# Designing a minibinder for a Staphylococcus saprophyticus HTH domain-containing protein

The target is an HTH domain-containing protein from Staphylococcus saprophyticus.

Target sequence: MLERHVKLIRLMLINRNQFLNADEIARYLNVSNRTARNDIQYINSEILDDLIVSVKGQGYKLNQSLYSMQQIETIVTDFTNKESELLIKLGYQLLMYQQPLTSEAIGKTFHLTKAEVTDYINKIKAWCISFDVNIQITKKKGITVNGSEMNIRNAILHLNQLSENVKTVDAFILGSINI

Starting binder sequence: QPPRFSNPASQAAYKAYYEVVLSRDRLRSDRAIELYDQFQEVFKEEMQRPEPNPANYRRLVELAAELFEEIRREARQ

Backbone model:
């Protein structure tokens, strides 16, 4: 499950009391209308069967007759916990050891698709910028980490930020819409 | 490949920190939360030092050990 899929489910949670059309969903995700519909199809087949209902002339809504809000929130929380765990594990592996990892090796180790690995690496890369640590995905050398030893040490000492940022966003969203 | 850090005390402390951060979701009791907070305070203090303090690294390893014992105790309930 990609971050884009989780963002879609979060959007449907925030708007649980109304229908959204494909163009509205696509605009929020910054993707094409076709990609938004494909993401809904993926969620409904691979994440939780029939989670998002489509009503002709109205749009898309969470299937609240089939699933409770608590069940849907659990999916988001479980993904957030798994994402947080993988970010910390992968961040530690990249920063603590000198051997470059390939996206393929990461995918085998963590049971992730190539797209999922790219998602996680890009998040760690964005986070490392504030420490003056540069992460690059290369075809020949795998994933490289460039920075002074002091900067890399400092990034490792803040690994908790990878967990806290993700969970803070989730807690804010859920607190805003749950009674 | 070898670790970036050659100092064994530093390696043990960074590994303990990694494991403590990774276990954050499993904290249930007030004691486990308190141990986590104490670990973070010692770690923050050490990060501000110009030179490593071996006592802080020993304390971090001890706090991590107490935390994991508490997590294991909670899991057996």
């Amino acid at each position: 499950m990609l971050e884009r899929h989780v963002k879609l489910i979060r959007l449907m949670l925030i708007n649980r009391n109304q229908f959204l059309n494909a163009d509205e969903i696509a605009r929020y995700l910054n993707v094409s209308n076709r990609t938004a519909r494909n993401d809904i199809q993926y969620i409904n087949s691979e994440i939780l069967d029939d989670l998002i209902v489509s009503v002709k002339g109205q749009g898309y809504k969470l299937n609240q007759s089939l699933y409770s809000m608590q069940q849907i929130e659990t999916i988001v929380t479980d993904f957030t916990n798994k994402e947080s765990e993988l970010l910390i594990k992968l961040g530690y592996q990249l920063l603590m050891y000198q051997q470059p990892l390939t996206s393929e090796a990461i995918g085998k180790t963590f049971h992730l698709t190539k797209a999922e690995v790219t998602d996680y690496i890009n998040k760690i890369k964005a986070w490392c910028i504030s420490f003056d640590v540069n992460i690059q995905i290369t075809k020949k050398k795998g994933i490289t980490v460039n920075g002074s030893e002091m900067n890399i040490r400092n990034a490792i000492l803040h690994l908790n930020q990878l967990s806290e940022n993700v969970k803070t966003v989730d807690a804010f969203i859920l607190g805003s819409i749950n009674i | 490949q070898p670790p970036r850090f050659s100092n064994p005390a530093s390696q043990a402390a960074y590994k303990a920190y990694y494991e403590v951060v990774l276990s954050r979701d499993r904290l249930r009791s007030d004691r486990a939360i308190e141990l986590y907070d104490q670990f973070q305070e010692v770690f923050k203090e050490e990060m501000q030092r110009p030179e490593p303090n071996p006592a802080n690294y020993r304390r971090l390893v001890e706090l991590a050990a107490e935390l994991f014992e508490e997590i294991r105790r909670e899991a057996r309930q």

All structures here are models, and every effect on binding is a prediction drawn from them.

1. Should we worry that P3S and M47S might wreck binding? No, together they are predicted to enhance it greatly, and they form the working design. The binder's loop residue Pro3 rests on target Tyr97, and its helix 2 residue Met47 on target Leu157; both serines make only glancing contact. The benefit may be indirect, since binder Arg4 now reaches target Val145 and binder Arg24 hydrogen-bonds to target Ser163.

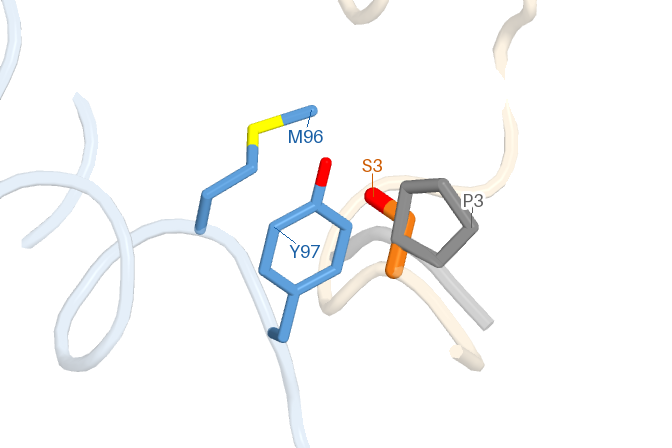
P3S near target Met96 and Tyr97, with the old side chain gray, the new one orange and target residues blue. The close-ups each come from a single predicted structure, whose polar contacts are dashed; only those that persist from model to model count as bonds in the text.

2. Would R4L and L22K be a step backward? Yes, predicted binding worsens sharply. The binder's Arg4 hydrogen-bonds to the backbone of target Leu94, Leu95 and Tyr97, which a leucine side chain cannot do. Lys22 brings a positive charge to helix 1 where Leu22 meets target Ile88 and Lys89. Either could hurt, but the model finds no reliable binding arrangement to inspect.

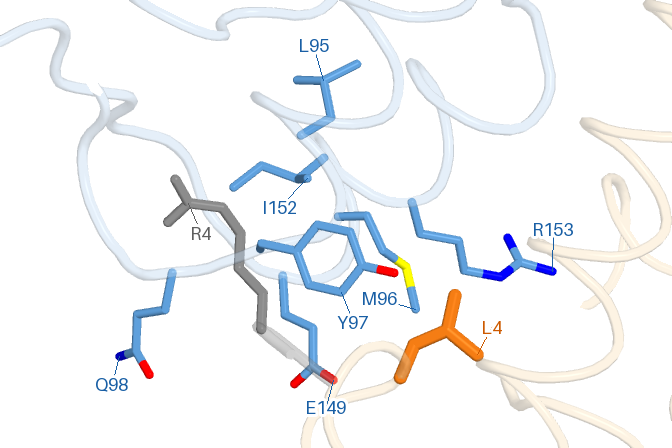
R4L laid onto the earlier design's pose, near target Leu95 through Gln98, Ile152 and Arg153.

3. Can the L22Y and R24Q variant out-bind the working design? No, it is predicted to fall far short. The binder shifts: Tyr22 keeps target Ile88 but trades Lys89 for Leu159 and Asn160, while Gln24 lacks the arginine's hydrogen bond to target Ser163. Binder Arg4 also loses its bond to target Leu95. The bulky ring may force this movement, though the two substitutions cannot be separated.

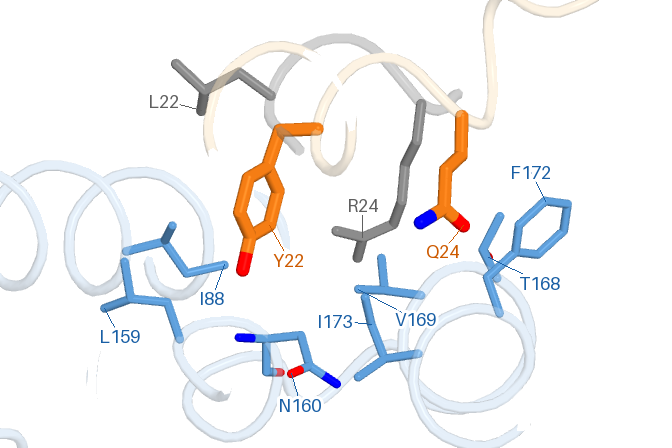
L22Y and R24Q with target Ile88, Leu159, Asn160, Val169 and Ile173.

4. Is there reason to fear that Y17L and V21A will spoil binding? No, they should enhance it, and both enter the working design. In binder helix 1, Leu17 keeps contact with target Leu157 but gives up the tyrosine's hydrogen bonds to Leu157 and Asn160. Ala21 touches target Ile88 and Asn160, as valine does. Smaller side chains may let the binder settle closer, since its Tyr18 gains target Leu159 and its Glu46 and Ser47 now lie against target Leu157.

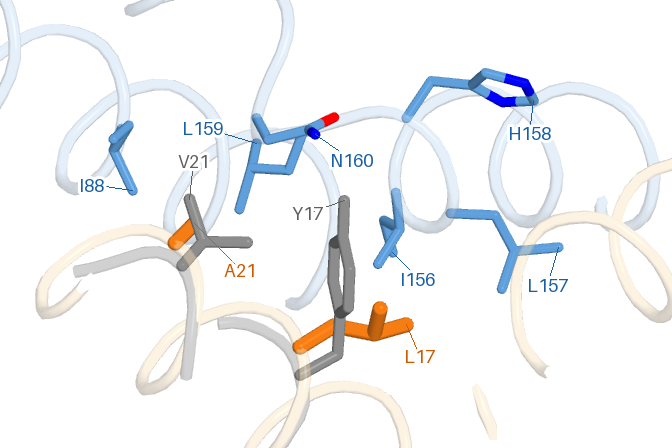
Y17L and V21A beside target Ile88 and Ile156 through Asn160.

5. Would F5W and E51D set this binder back? Yes, by a wide margin in the prediction. Binder Phe5 nestles among target Met96, Glu149, Ile152, Arg153 and Ile156, whereas the loop residue Glu51 only brushes the target. Tryptophan may be too large for that site, but without a dependable model of the complex this remains a guess.

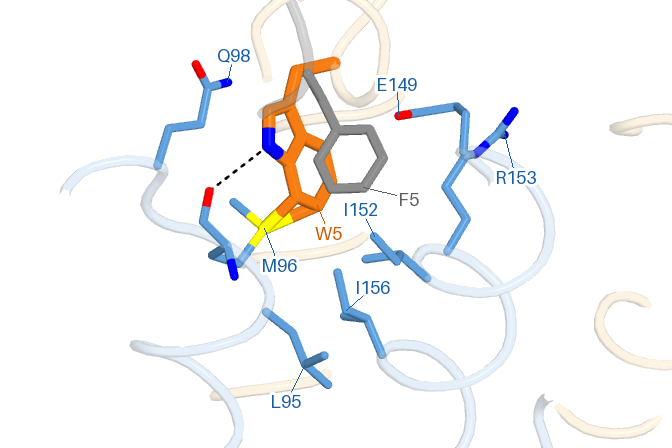
F5W among target Met96, Glu149, Ile152, Arg153 and Ile156.

6. Can K15L and S47A beat the working design? No, predicted binding is far weaker. Binder position 15, in helix 1, skims target Tyr92 with either side chain, and Ala47 touches target Leu157 as serine does. Binder Glu46 loses its contact with that leucine, but the contacts do little to explain so large a drop.

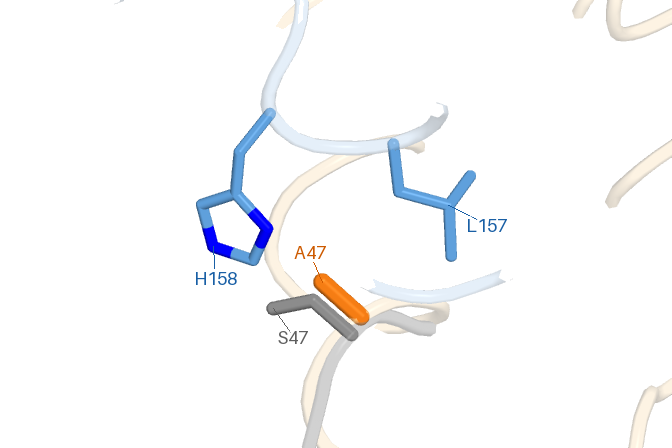
S47A next to target Leu157 and His158.

7. Should P2I and N7D make us worry about binding? No, they are expected to improve it, and both are carried forward. The binder's Ile2 keeps proline's backbone hydrogen bond with target Gln98. Its loop residue Asn7 has no steady partner, but Asp7 forms a salt bridge with target Arg153. Binder Ser10 and Tyr14 gain hydrogen bonds to that arginine as Glu46 lets go of it. This charge pairing plausibly helps, although Ile2 may contribute too.

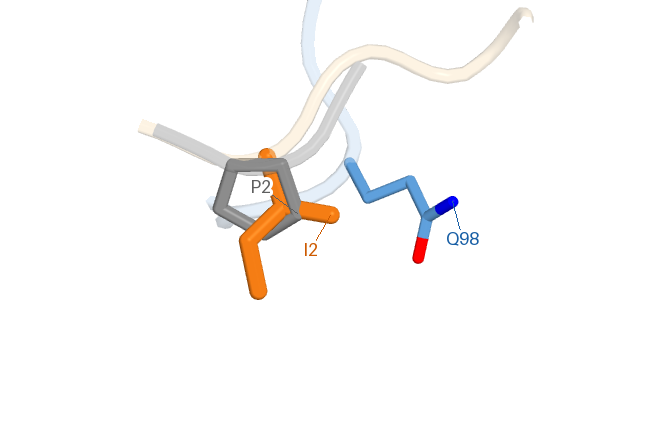
P2I alongside target Gln98.

8. Would D7Y and E51I be a step backward? Yes, a large one in the model. The binder's uncharged Tyr7 cannot keep the salt bridge with target Arg153, and its Ser10 and Tyr14 lose their bonds to that residue as well. Binder position 51 goes from faint contact with target Met150 to no steady contact, so the dismantled polar network is the likelier cause.

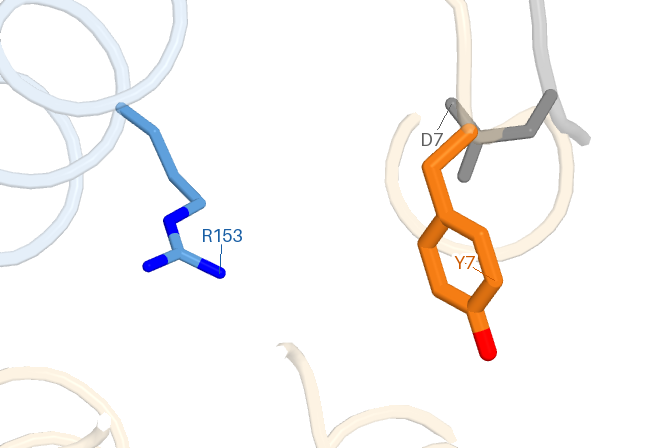
D7Y near target Arg153.

9. Can the S3G and L22M variant bind better than the working design? No, it is predicted to fall short. Binder Met22 retains leucine's contacts with target Glu85, Ile88 and Lys89. Gly3, however, loses serine's backbone hydrogen bond to target Gln98, and binder Arg4 no longer packs against target Met96, Tyr97 and Val145. Glycine's flexibility may loosen this end of the binder.

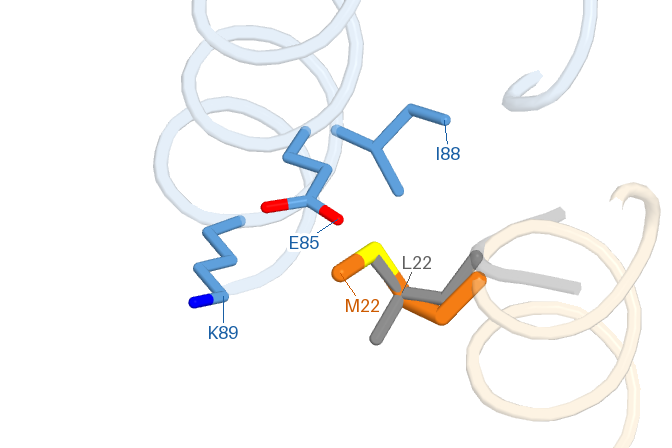
L22M against target Glu85, Ile88 and Lys89.

10. Might Y14K and L17R wreck binding? Yes, it is predicted to worsen severely. In binder helix 1, Lys14 lacks the tyrosine's contact with target Leu157 and its hydrogen bond to Arg153. Arg17 adds bonds to target Leu157 and Asn160, but binder Asp7 and Ser10 both lose target Arg153. Added positive charge near that arginine probably disrupts its partners.

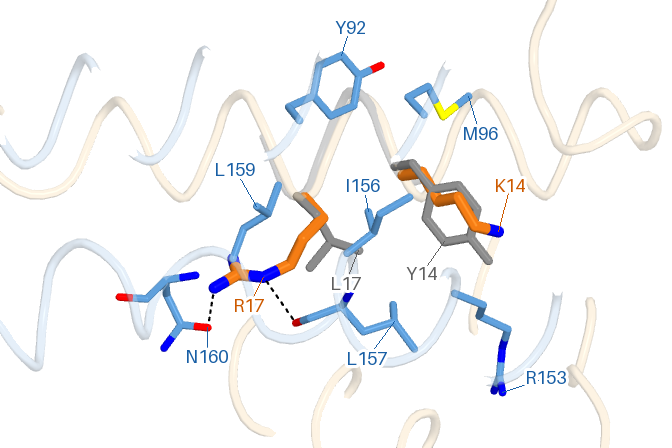
Y14K and L17R with target Met96, Arg153, Ile156, Leu157 and Asn160.

11. Would S3V and A21Q be a step in the wrong direction? Yes, computed binding is much poorer. Binder Val3 leans on target Met96 and Tyr97 but loses the backbone bond to Gln98. Gln21 keeps alanine's partners, target Ile88 and Asn160, while binder Tyr18 loses target Leu159. Crowding by the longer glutamine could explain that, though either substitution may be responsible.

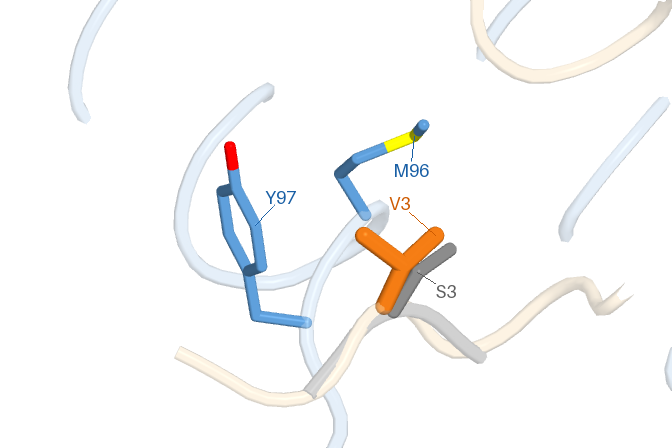
S3V beside target Met96 and Tyr97.

12. Can I2P and L17Y outdo the working design? No, the prediction puts them far behind. Binder Pro2 preserves the backbone bond with target Gln98, and Tyr17 regains hydrogen bonds to target Leu157 and Asn160. Yet binder Tyr18, Glu46 and Pro52 lose target Leu159, Leu157 and Arg153, respectively. This largely mirrors design 4, suggesting that bulk at position 17 costs more than its hydrogen bonds return.

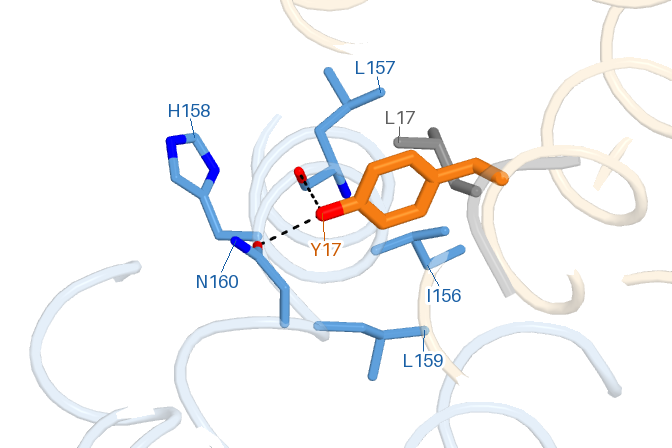
L17Y next to target Ile156 through Asn160.

13. Are D7Y and Y18M cause for concern? Yes, binding is expected to suffer badly. As in design 8, binder Tyr7 removes the salt bridge to target Arg153, and the neighboring hydrogen bonds disappear with it. In helix 1, Met18 keeps target Lys89 and Tyr92 but misses Ile88 and Leu159. Since the other D7Y design also fares poorly, methionine's share of the loss is unclear.

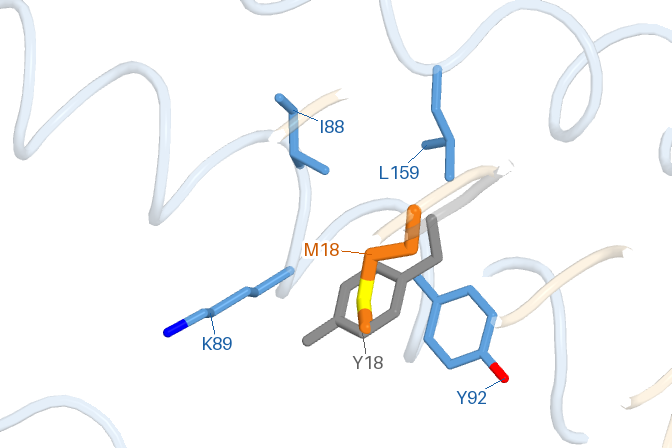
Y18M among target Ile88, Lys89, Tyr92 and Leu159.

14. Would Y18V and L22G be a step backward? Yes, predicted binding drops steeply. Binder Val18 still touches target Ile88, Lys89 and Tyr92 but cannot reach Leu159. Gly22 abandons leucine's contacts with target Glu85, Ile88 and Lys89, and binder Arg24 loses its salt bridge with target Glu164. The pair probably leaves this patch underfilled, and glycine may also weaken the helix.

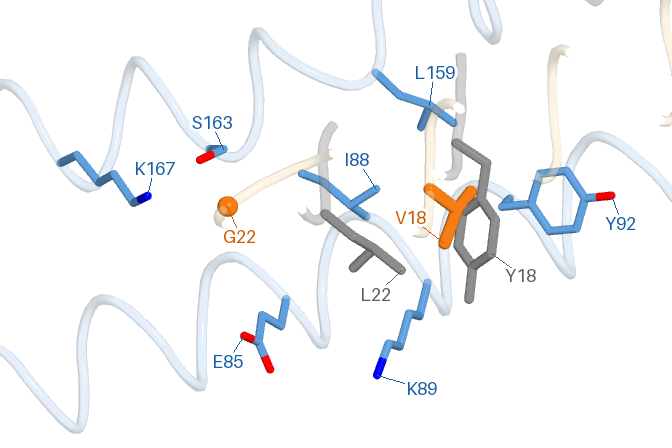
Y18V and L22G with target Glu85, Ile88, Lys89, Tyr92 and Leu159.

15. Can the Q1I and A21V variant out-bind the working design? No, it roughly ties in the prediction, so neither substitution is kept. At the binder's tip, Ile1 stays on target Tyr97 but loses glutamine's hydrogen bond to Gln93. Val21 meets target Ile88 and Asn160 as alanine does. Both positions seem to tolerate these changes, unless their effects cancel.

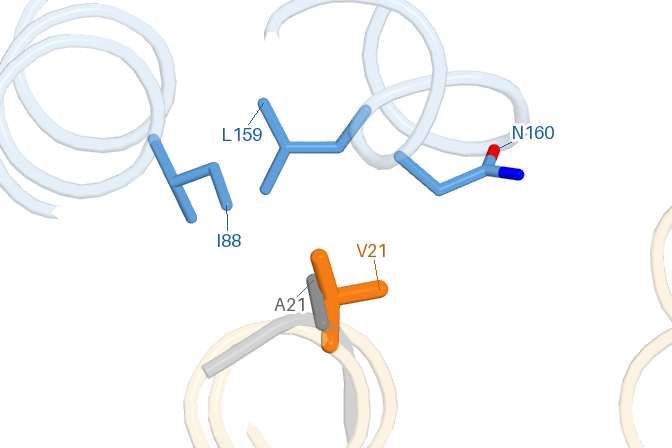
A21V near target Ile88, Leu159 and Asn160.

Design 7 is the best overall. It carries P2I, P3S, N7D, Y17L, V21A and M47S, and is predicted to bind far better than the starting binder, with a confidently modeled interface.

Final binder sequence: QISRFSDPASQAAYKALYEVALSRDRLRSDRAIELYDQFQEVFKEESQRPEPNPANYRRLVELAAELFEEIRREARQ

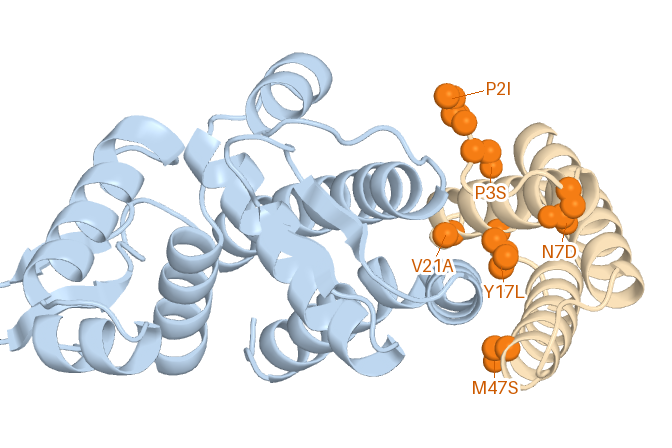
The final complex, with the target pale blue, the binder pale orange and side chains that differ from the start as orange spheres.

The predictions favor a binder whose N-terminal loop follows target Leu94 through Gln98, with Ile2 and Ser3 making backbone bonds, Arg4 donating hydrogen bonds to the target backbone, and Phe5 fitting between target Met96 and Ile156. Around target Arg153, they favor an acidic binder residue at position 7, supported by the hydroxyls of Ser10 and Tyr14. Along binder helix 1, they favor leucine at 17 against target Leu157, alanine or valine at 21, and Tyr18 and Leu22 covering target Ile88 and Lys89. Binder Arg24 and Asp25 pair with target Glu164 and Lys167, while Ser47 in helix 2 stays small and polar near target Leu157.

Because every design changes two positions, the warnings are inferences. The predictions argue against replacing binder Arg4 or Asp7, enlarging positions 5 or 17, putting a long side chain at 21, shrinking Tyr18, using glycine at 3 or 22, and adding positive charge near target Arg153.